Target, a DUF6471 domain-containing protein from Betaproteobacteria (possibly a single domain of it): MNREPGSRGLRPQSYEAWEQTAKELIEIEMMRRGIRYKQLSRLLEERGIYETPDQINRKVNRKRFSAAFLIACLCAMGVDTLPLK

Starting binder, a nanobody (VHH): QVQLQESGGGLVQAGGSLRLSCTTSGFTSIIKVISWFRQAPGEEREFVGAIFLASGRTYYADSVKGRFTISRDNAKNTFYLQMNSLKTEDTAVYYCAAYTYKRDGELVIAYWGQGTQVTVSS

This is the structural model for those sequences.
């Protein structure tokens, strides 16, 4: 089980907690870099991925986005490593 | 609205510890993330760490990971930044910030505290 110390404190209904974690991974990298959905939309477009700010917003908040979407967002923001311990 | 007030700043020797507090008041149910930032003279404001209130999960900048810990006192709407093994490069004004959702659902910083000075002497 990959974890930060805080992640062990969340007793999940298992899969739902992992969905929340995936959402938080996108959000934290946006926070670190001061990136908002409009800017993320432009960064994705530069890589040939066409998502409007509203589409990104909906996917992130529904938490059931594809692994490809997650990877694309992280790479578009310049994230090179993702610690999953 | 929401108000944030930092406290606990001061002068401390390198290697020492200090605990900052961020007390929230007002309509605090809208807060989704509490984060800490710092700003040294002549530098941009730098992310230090955050706590997501829904999950309780914490995240830290690489420069402070292992030395700083964010925690919450649920009874008092207070968030702490415990700073251990302090270095002179940790000298900065420290700010807490609250993220809320905008009407369209975007998570943004909506509130800042006024800051508290931390000075680490060698």
């Amino acid at each position: 089980m990959n974890r930060e110390p805080g992640s062990r404190g969340l007793r999940p209904q298992s899969y739902e907690a992992w969905e929340q974690t995936a959402k938080e991974l996108i959000e934290i990298e946006m926070m670190r870099r001061g990136i908002r959905y409009k800017q993320l939309s432009r960064l994705l477009e530069e890589r040939g991925i066409y998502e409007t700010p509203d589409q990104i917003n909906r996917k992130v908040n529904r938490k059931r986005f594809s692994a490809a979407f997650l990877i694309a967002c992280l790479c578009a923001m310049g994230v090179d490593t993702l610690p999953l311990k | 609205q929401v108000q944030l007030q930092e406290s606990g700043g001061g002068l401390v020797q390198a290697g020492g510890s200090l605990r900052l507090s961020c007390t929230t008041s007002g309509f605090t149910s809208i807060i989704k993330v509490i984060s800490w930032f710092r700003q040294a003279p002549g530098e941009e404001r730098e992310f230090v760490g955050a706590i997501f209130l829904a999950s309780g999960r914490t995240y830290y900048a690489d420069s402070v990971k292992g030395r700083f810990t964010i925690s919450r006192d649920n009874a008092k709407n207070t968030f702490y930044l415990q700073m251990n093994s302090l270095k002179t490069e940790d000298t900065a004004v420290y700010y807490c910030a609250a993220y809320t959702y905008k009407r369209d659902g975007e998570l943004v910083i909506a509130y800042w505290g006024q800051g508290t000075q931390v000075t680490v002497s060698s």

The site is largely helical. The target presents hydrophobic I28 and M31 beside acidic E24 and E27, with basic K23, R32 and loop residue R36 nearby. The binder's CDR2 gathers around target E24 and I28, its framework F47 rests against target I28 and R32, and its CDR3 reaches from this helix to target R36, Y37, N57 and N61. Numbering is sequential along each chain and follows no antibody scheme.

All structures and binding outcomes here come from prediction, and none has been measured. Each variant is compared with its parent, the best design up to that point, and its mutations are carried forward only where stated.

F52K with Y99V is predicted to be very harmful. In the parent, F52 of CDR2 lies across target E24, E27, I28 and M31, and Y99 of CDR3 rests on M31. The variant cannot be placed reliably on the target. A charged lysine plausibly suits the hydrophobic patch less well than an aromatic ring, but the two mutations are not tested apart.

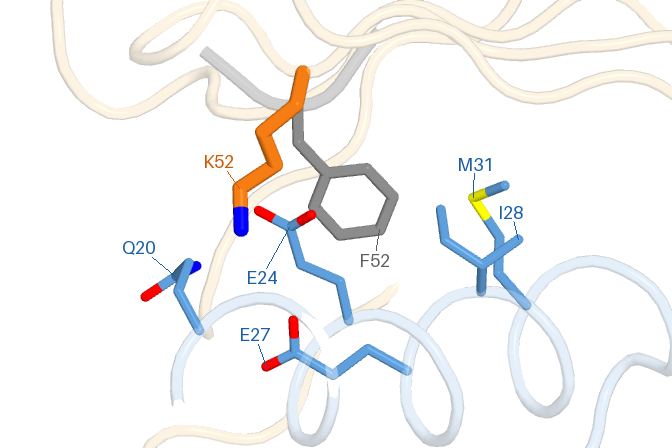
F52K, with the old side chain in gray, the new one in orange, and target Q20, E24, E27, I28 and M31 in blue. In every panel, a dashed line is a polar contact in that particular model; some don't hold up in repeat predictions, and the text doesn't count them.

With Y59I and Y101D, the modelled interface deteriorates. In CDR2, I59 keeps the tyrosine's contact with target I28 and adds R32, but has no hydroxyl to bond with E24. In CDR3, D101 gives up a hydrogen bond to target K23 and finds no lasting partner. The binder shifts, and its L107 leaves target M31. Either lost bond may contribute.

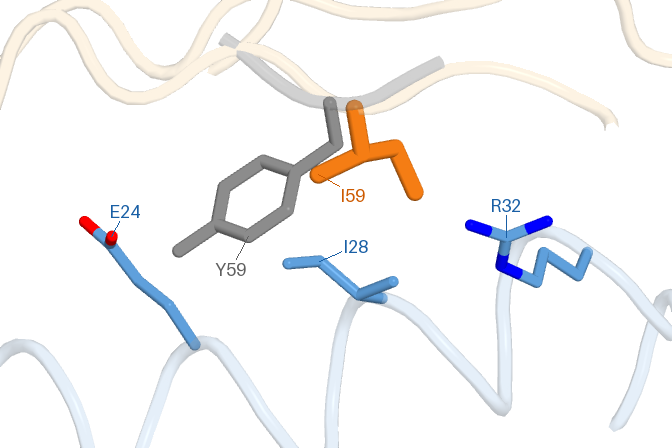
Y59I beside target E24, I28 and R32.

Pairing S55D with Y59R is predicted to be harmful. Both original CDR2 residues hydrogen-bond to target E24, and neither replacement does. D55 brings a negative charge close to that glutamate, while R59 lies against target I28 and P83. A new bond from binder Y101 to target E27 apparently cannot make up for the poorer surroundings of E24.

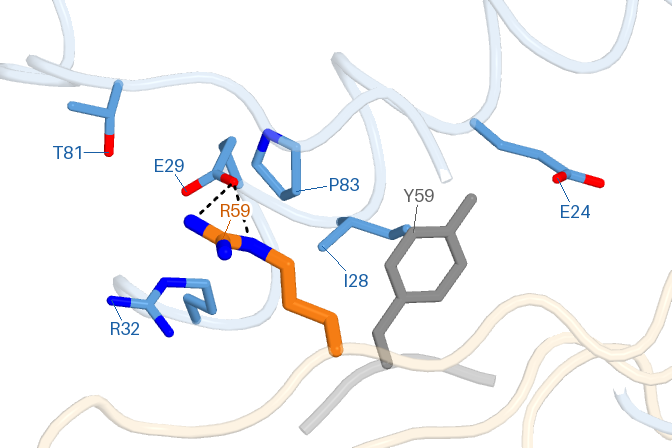
Y59R among target residues including E24, I28, R32 and P83.

The modelled interface deteriorates sharply under V33W and G105T. In the parent, V33 of CDR1 touches target M31, and the backbone of G105 in CDR3 bonds to target N61. No dependable bound arrangement emerges for the variant. Tryptophan may be too bulky, or threonine may disfavor a loop shape that glycine allows.

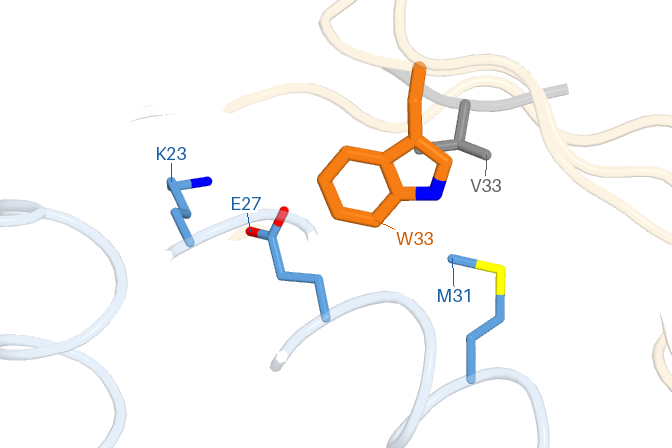
V33W with target K23, E27 and M31.

Y101R alone is predicted to be harmless. The tyrosine's hydrogen bond to target K23 gives way to a salt bridge with target E27 and a hydrogen bond to N61. The arginine also sits near the positive charge of K23, which may cancel those gains.

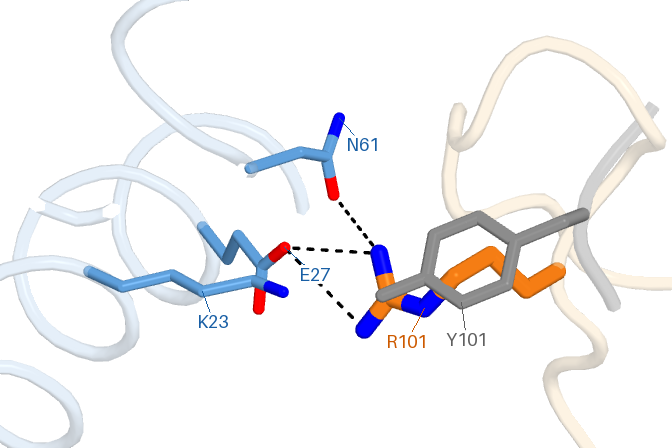
Y101R near target K23, E27 and N61.

Together, R57D and Y59L are predicted to be severely harmful. The parent's R57, in CDR2, contacts target T21 and forms a salt bridge with E24, while its Y59 bonds to E24 and leans on I28. The variant has no trustworthy placement. Removing two partners of the glutamate at once, while adding an acid nearby, is a possible cause.

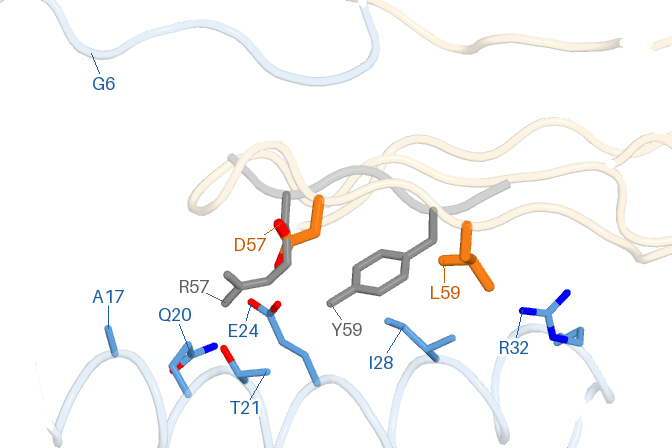
R57D and Y59L with target residues including T21, E24, I28 and R32.

D104H with V108W leaves the modelled interface about as good as before. Binder position 104 bonds to target N57 through its backbone, which histidine does equally well. Further along CDR3, W108 settles against target R36, which valine only grazes, while binder L107 loses target M31. The added bulk brings no net gain.

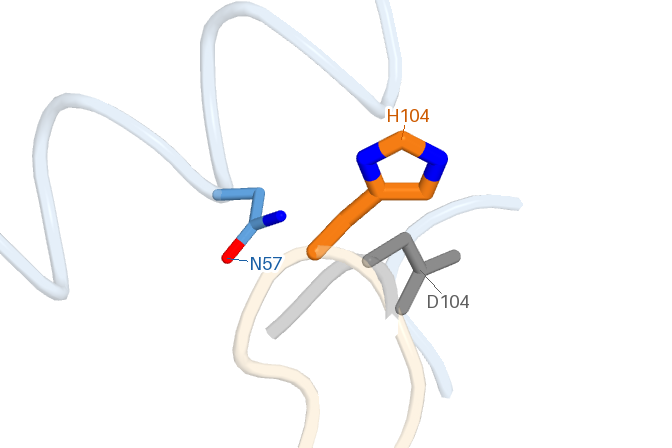
Binder D104H next to target N57.

On its own, D104E is predicted to be harmless. The longer acid preserves the backbone bond to target N57, although binder L107 again parts from target M31. A contact made through the main chain probably explains why this position accepts different side chains.

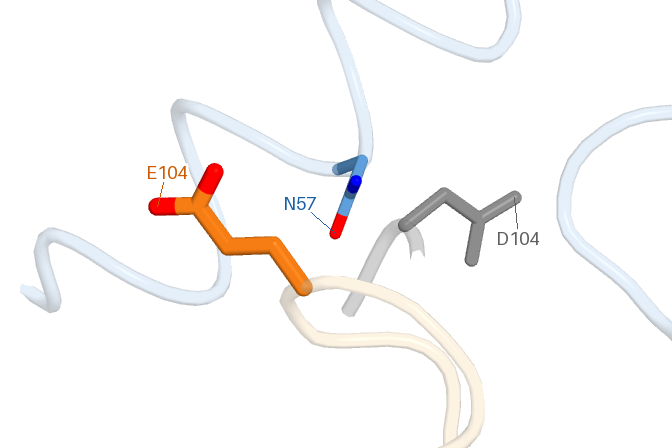
Binder D104E next to target N57.

With Y99A, the modelled interface improves, and this variant becomes the parent. Alanine only brushes target M31, where tyrosine presses against it. Binder I109 now contacts M31 as binder F52 and L107 release it, and binder Y101 gains packing and a hydrogen bond with target E27. Removing the ring seems to let CDR3 settle differently along the helix.

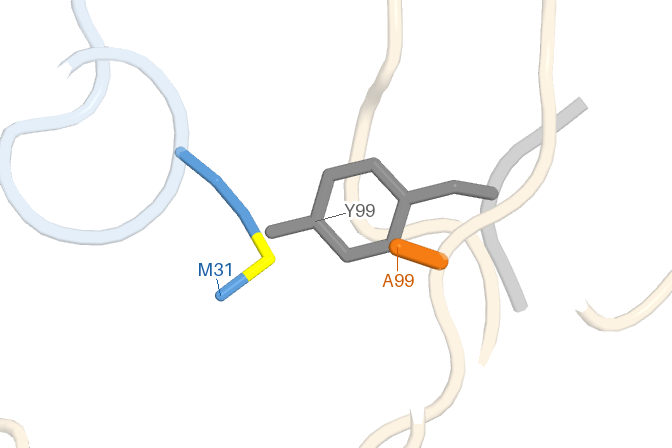
Y99A beside target M31.

The combination of S55N and Y101H is predicted to be harmless. Asparagine retains serine's hydrogen bond to target E24. Histidine only skims target K23 and E27, giving up the tyrosine's packing on both and its bond to E27. Those contacts appear dispensable here, unless the CDR2 mutation compensates.

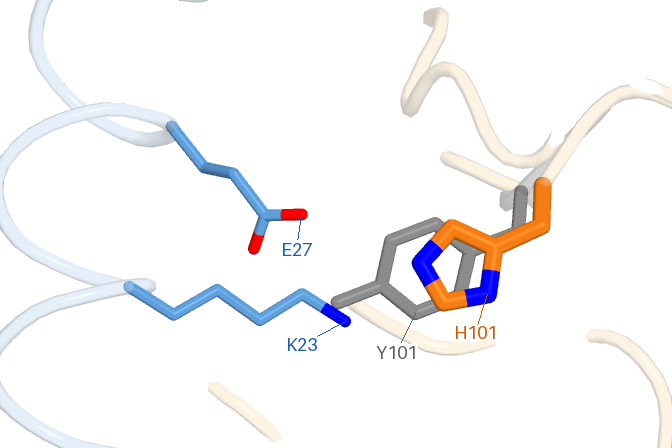
Y101H with target K23 and E27.

Under Y101K and I109L, the modelled interface neither improves nor deteriorates. K101 exchanges the tyrosine's contacts with target K23 and E27 for a bond to N61, while bringing like charge near K23. L109 covers target M31 as isoleucine does, consistent with their similar size and hydrophobicity.

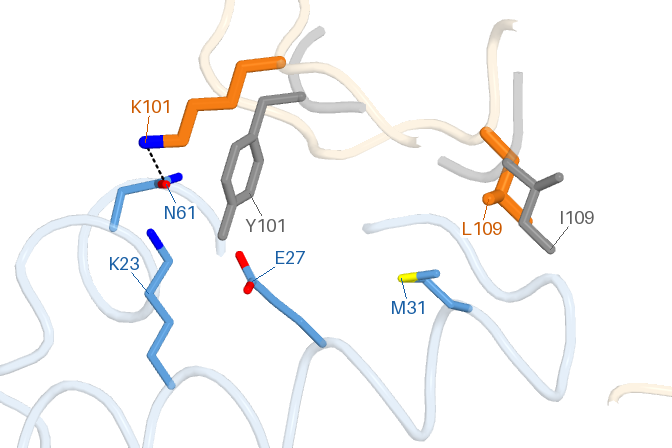
Y101K and I109L with target K23, E27, M31 and N61.

R57N with D104E is predicted to be helpful, and both mutations are carried forward. In this parent, binder R57 touches target T21 and bonds to the backbone of P83, no longer pairing with E24. The asparagine bonds to target E24 instead. Binder E104 keeps the backbone bond to target N57, and binder Y101 stops packing against target K23. Since D104E alone makes no difference in the earlier parent, R57N is the likelier contributor, perhaps because a shorter side chain fits better here.

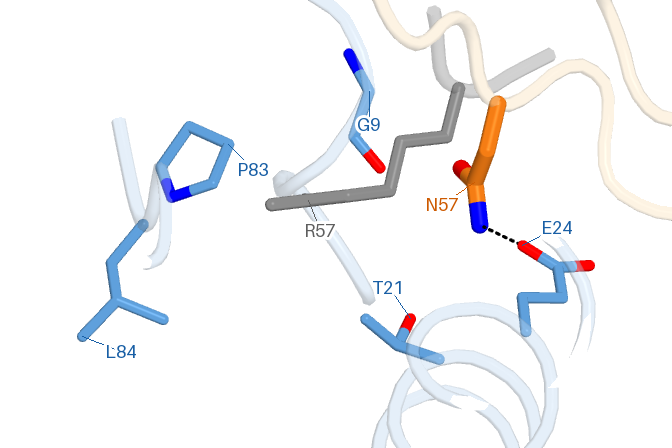
Binder R57N among target residues including T21, E24 and P83.

N57D in the binder is predicted to be harmless. Aspartate loses the hydrogen bond to target E24 but still lies against it, despite their shared charge. This suggests that compact size matters more here than the bond, and that aspartate alone may not explain the earlier result of R57D with Y59L.

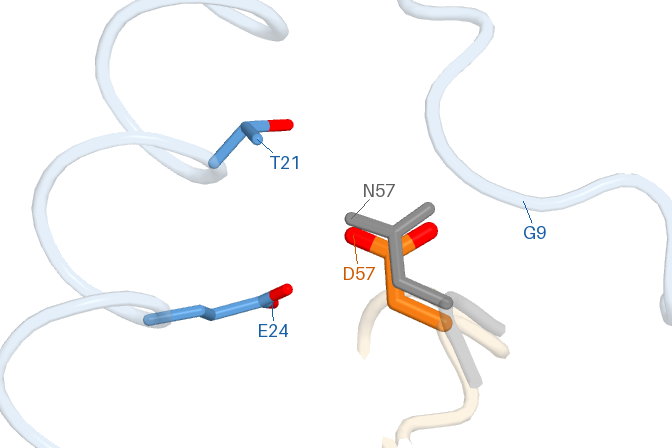
Binder N57D with target G9, T21 and E24.

The modelled interface holds level with F52H and T58S. Histidine stays against target E24 and replaces phenylalanine's packing on E27 and I28 with hydrogen bonds to both glutamates. S58 just reaches target R8 and G9, whereas threonine has no stable contact. Binder V33, N57 and Y59 gain target I28, T21 and L10, respectively, while binder F47 loses I28 and Y101 loses a bond to K23. The exchanges appear to balance.

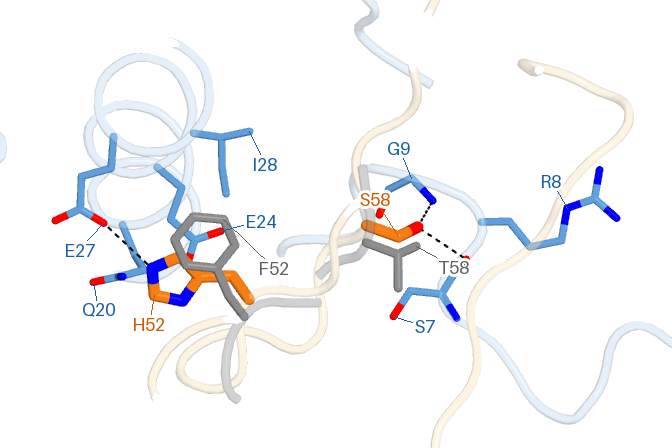
F52H and T58S with target residues including R8, G9, E24, E27 and I28.

E106T with I109L is predicted to be harmless. In CDR3, E106 lies against target R36 and Y37, forming a salt bridge with the first and bonding to the backbone of the second. Threonine keeps only the R36 packing, and L109 stays on target M31. The binder shifts, gaining contacts with target L10 and G6 while its Y101 and V108 lose theirs with target K23 and R36. The repositioning may offset the missing salt bridge.

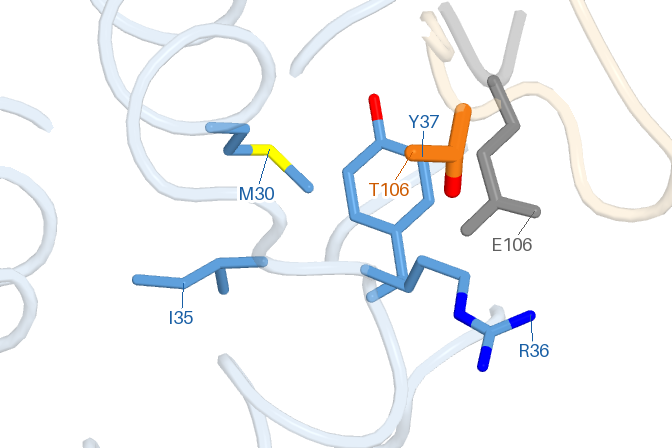
E106T beside target M30, I35, R36 and Y37.

F52Y makes little difference to the quality of the modelled interface. The ring remains on target E24 and I28, and packing against E27 becomes a hydrogen bond. Binder K65 gains target P83, while binder V33 and F47 lose target M31 and I28, respectively. Position 52 thus seems to accept rings of varying polarity.

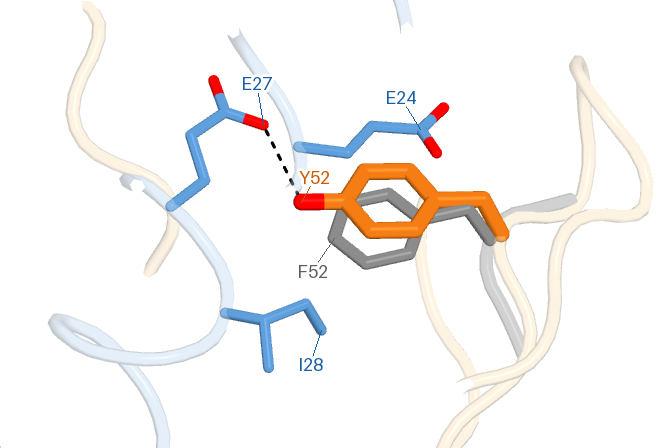
F52Y with target E24, E27 and I28.

With A54E and K102T, the modelled interface improves, and both mutations pass into the parent. Neither alanine nor glutamate at CDR2 position 54 holds a target contact, and CDR3 position 102 only grazes target R36 before and after. Binder F52 loses target E27, and binder E104 loses its bond to target N57. These contacts do not explain the gain, although removing a positive charge near R36 could help.

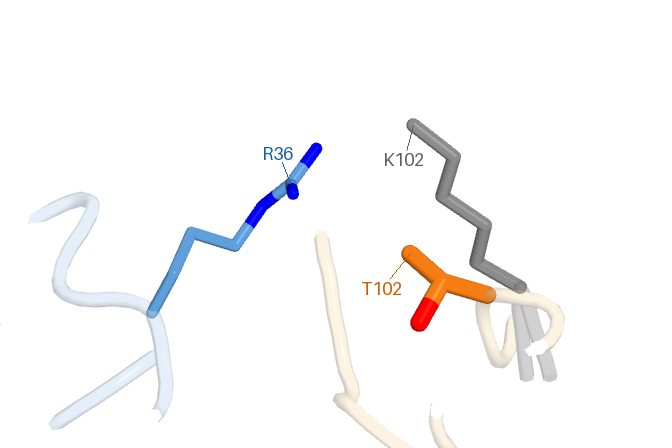
K102T near target R36.

S55T with E106K is predicted to be harmful. T55 keeps the hydrogen bond to target E24 and adds packing on Q20 and E24. K106 still touches target Y37 but loses the bond to its backbone and all contact with R36. Elsewhere CDR2 mostly gains contacts, while binder A99 leaves target M31 and binder G105 loses its bond to Y37. Because threonine is tolerated at 106, placing a positive charge near R36 is a likelier cause than simply losing the salt bridge, though S55T cannot be excluded.

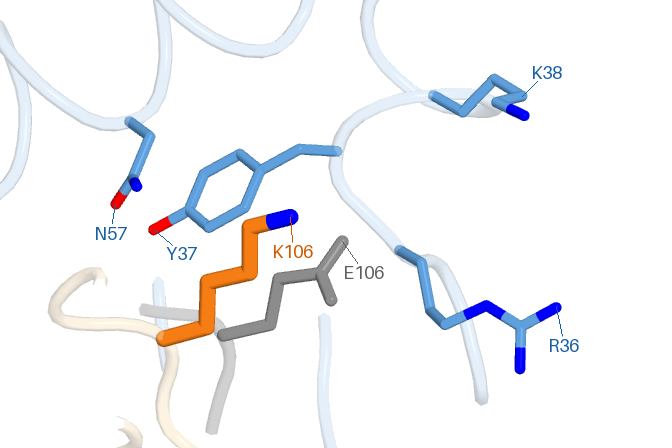
E106K with target R36, Y37, K38 and N57.

The best design overall carries A54E, R57N, Y99A, K102T and D104E. Its interface is modelled with confidence and is predicted to be far better than that of the starting binder.

Final sequence: QVQLQESGGGLVQAGGSLRLSCTTSGFTSIIKVISWFRQAPGEEREFVGAIFLESGNTYYADSVKGRFTISRDNAKNTFYLQMNSLKTEDTAVYYCAAATYTREGELVIAYWGQGTQVTVSS

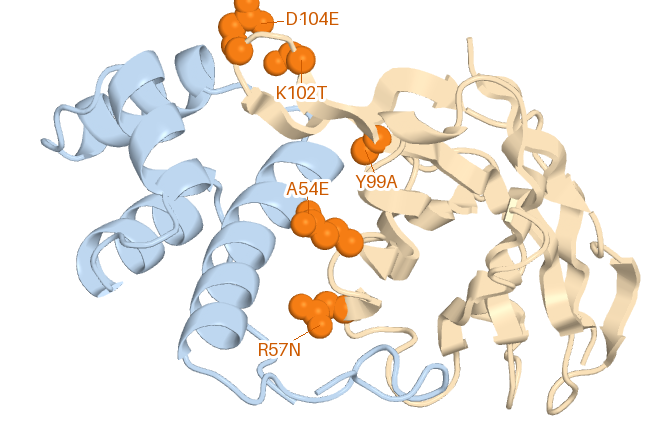
The whole final complex, with the target in pale blue, the binder in pale orange, and side chains that differ from the start as orange spheres.

The predictions favor a binder that surrounds target E24 with hydrogen-bond donors from CDR2: serine or asparagine at 55 and tyrosine at 59, with a compact residue such as asparagine at 57. Every variant replacing binder Y59 fares worse, although each carries a second mutation. The adjoining hydrophobic surface is covered by binder F47 and an aromatic ring at 52 over target I28, and by binder L107 and isoleucine or leucine at 109 over target M31. At binder position 99, small alanine is preferred to tyrosine, the only gain isolated by a single mutation.

Around target R36 and Y37, the models favor keeping binder G105 and an acidic or neutral residue at 106, and perhaps an uncharged one at 102. Binder positions 101 and 104 accept several side chains. The changes to avoid, all inferred from paired mutations, are lysine at binder 52 or 106, aspartate at 55 or 101, added bulk at 33 or 105, and the loss of several partners of target E24 at once.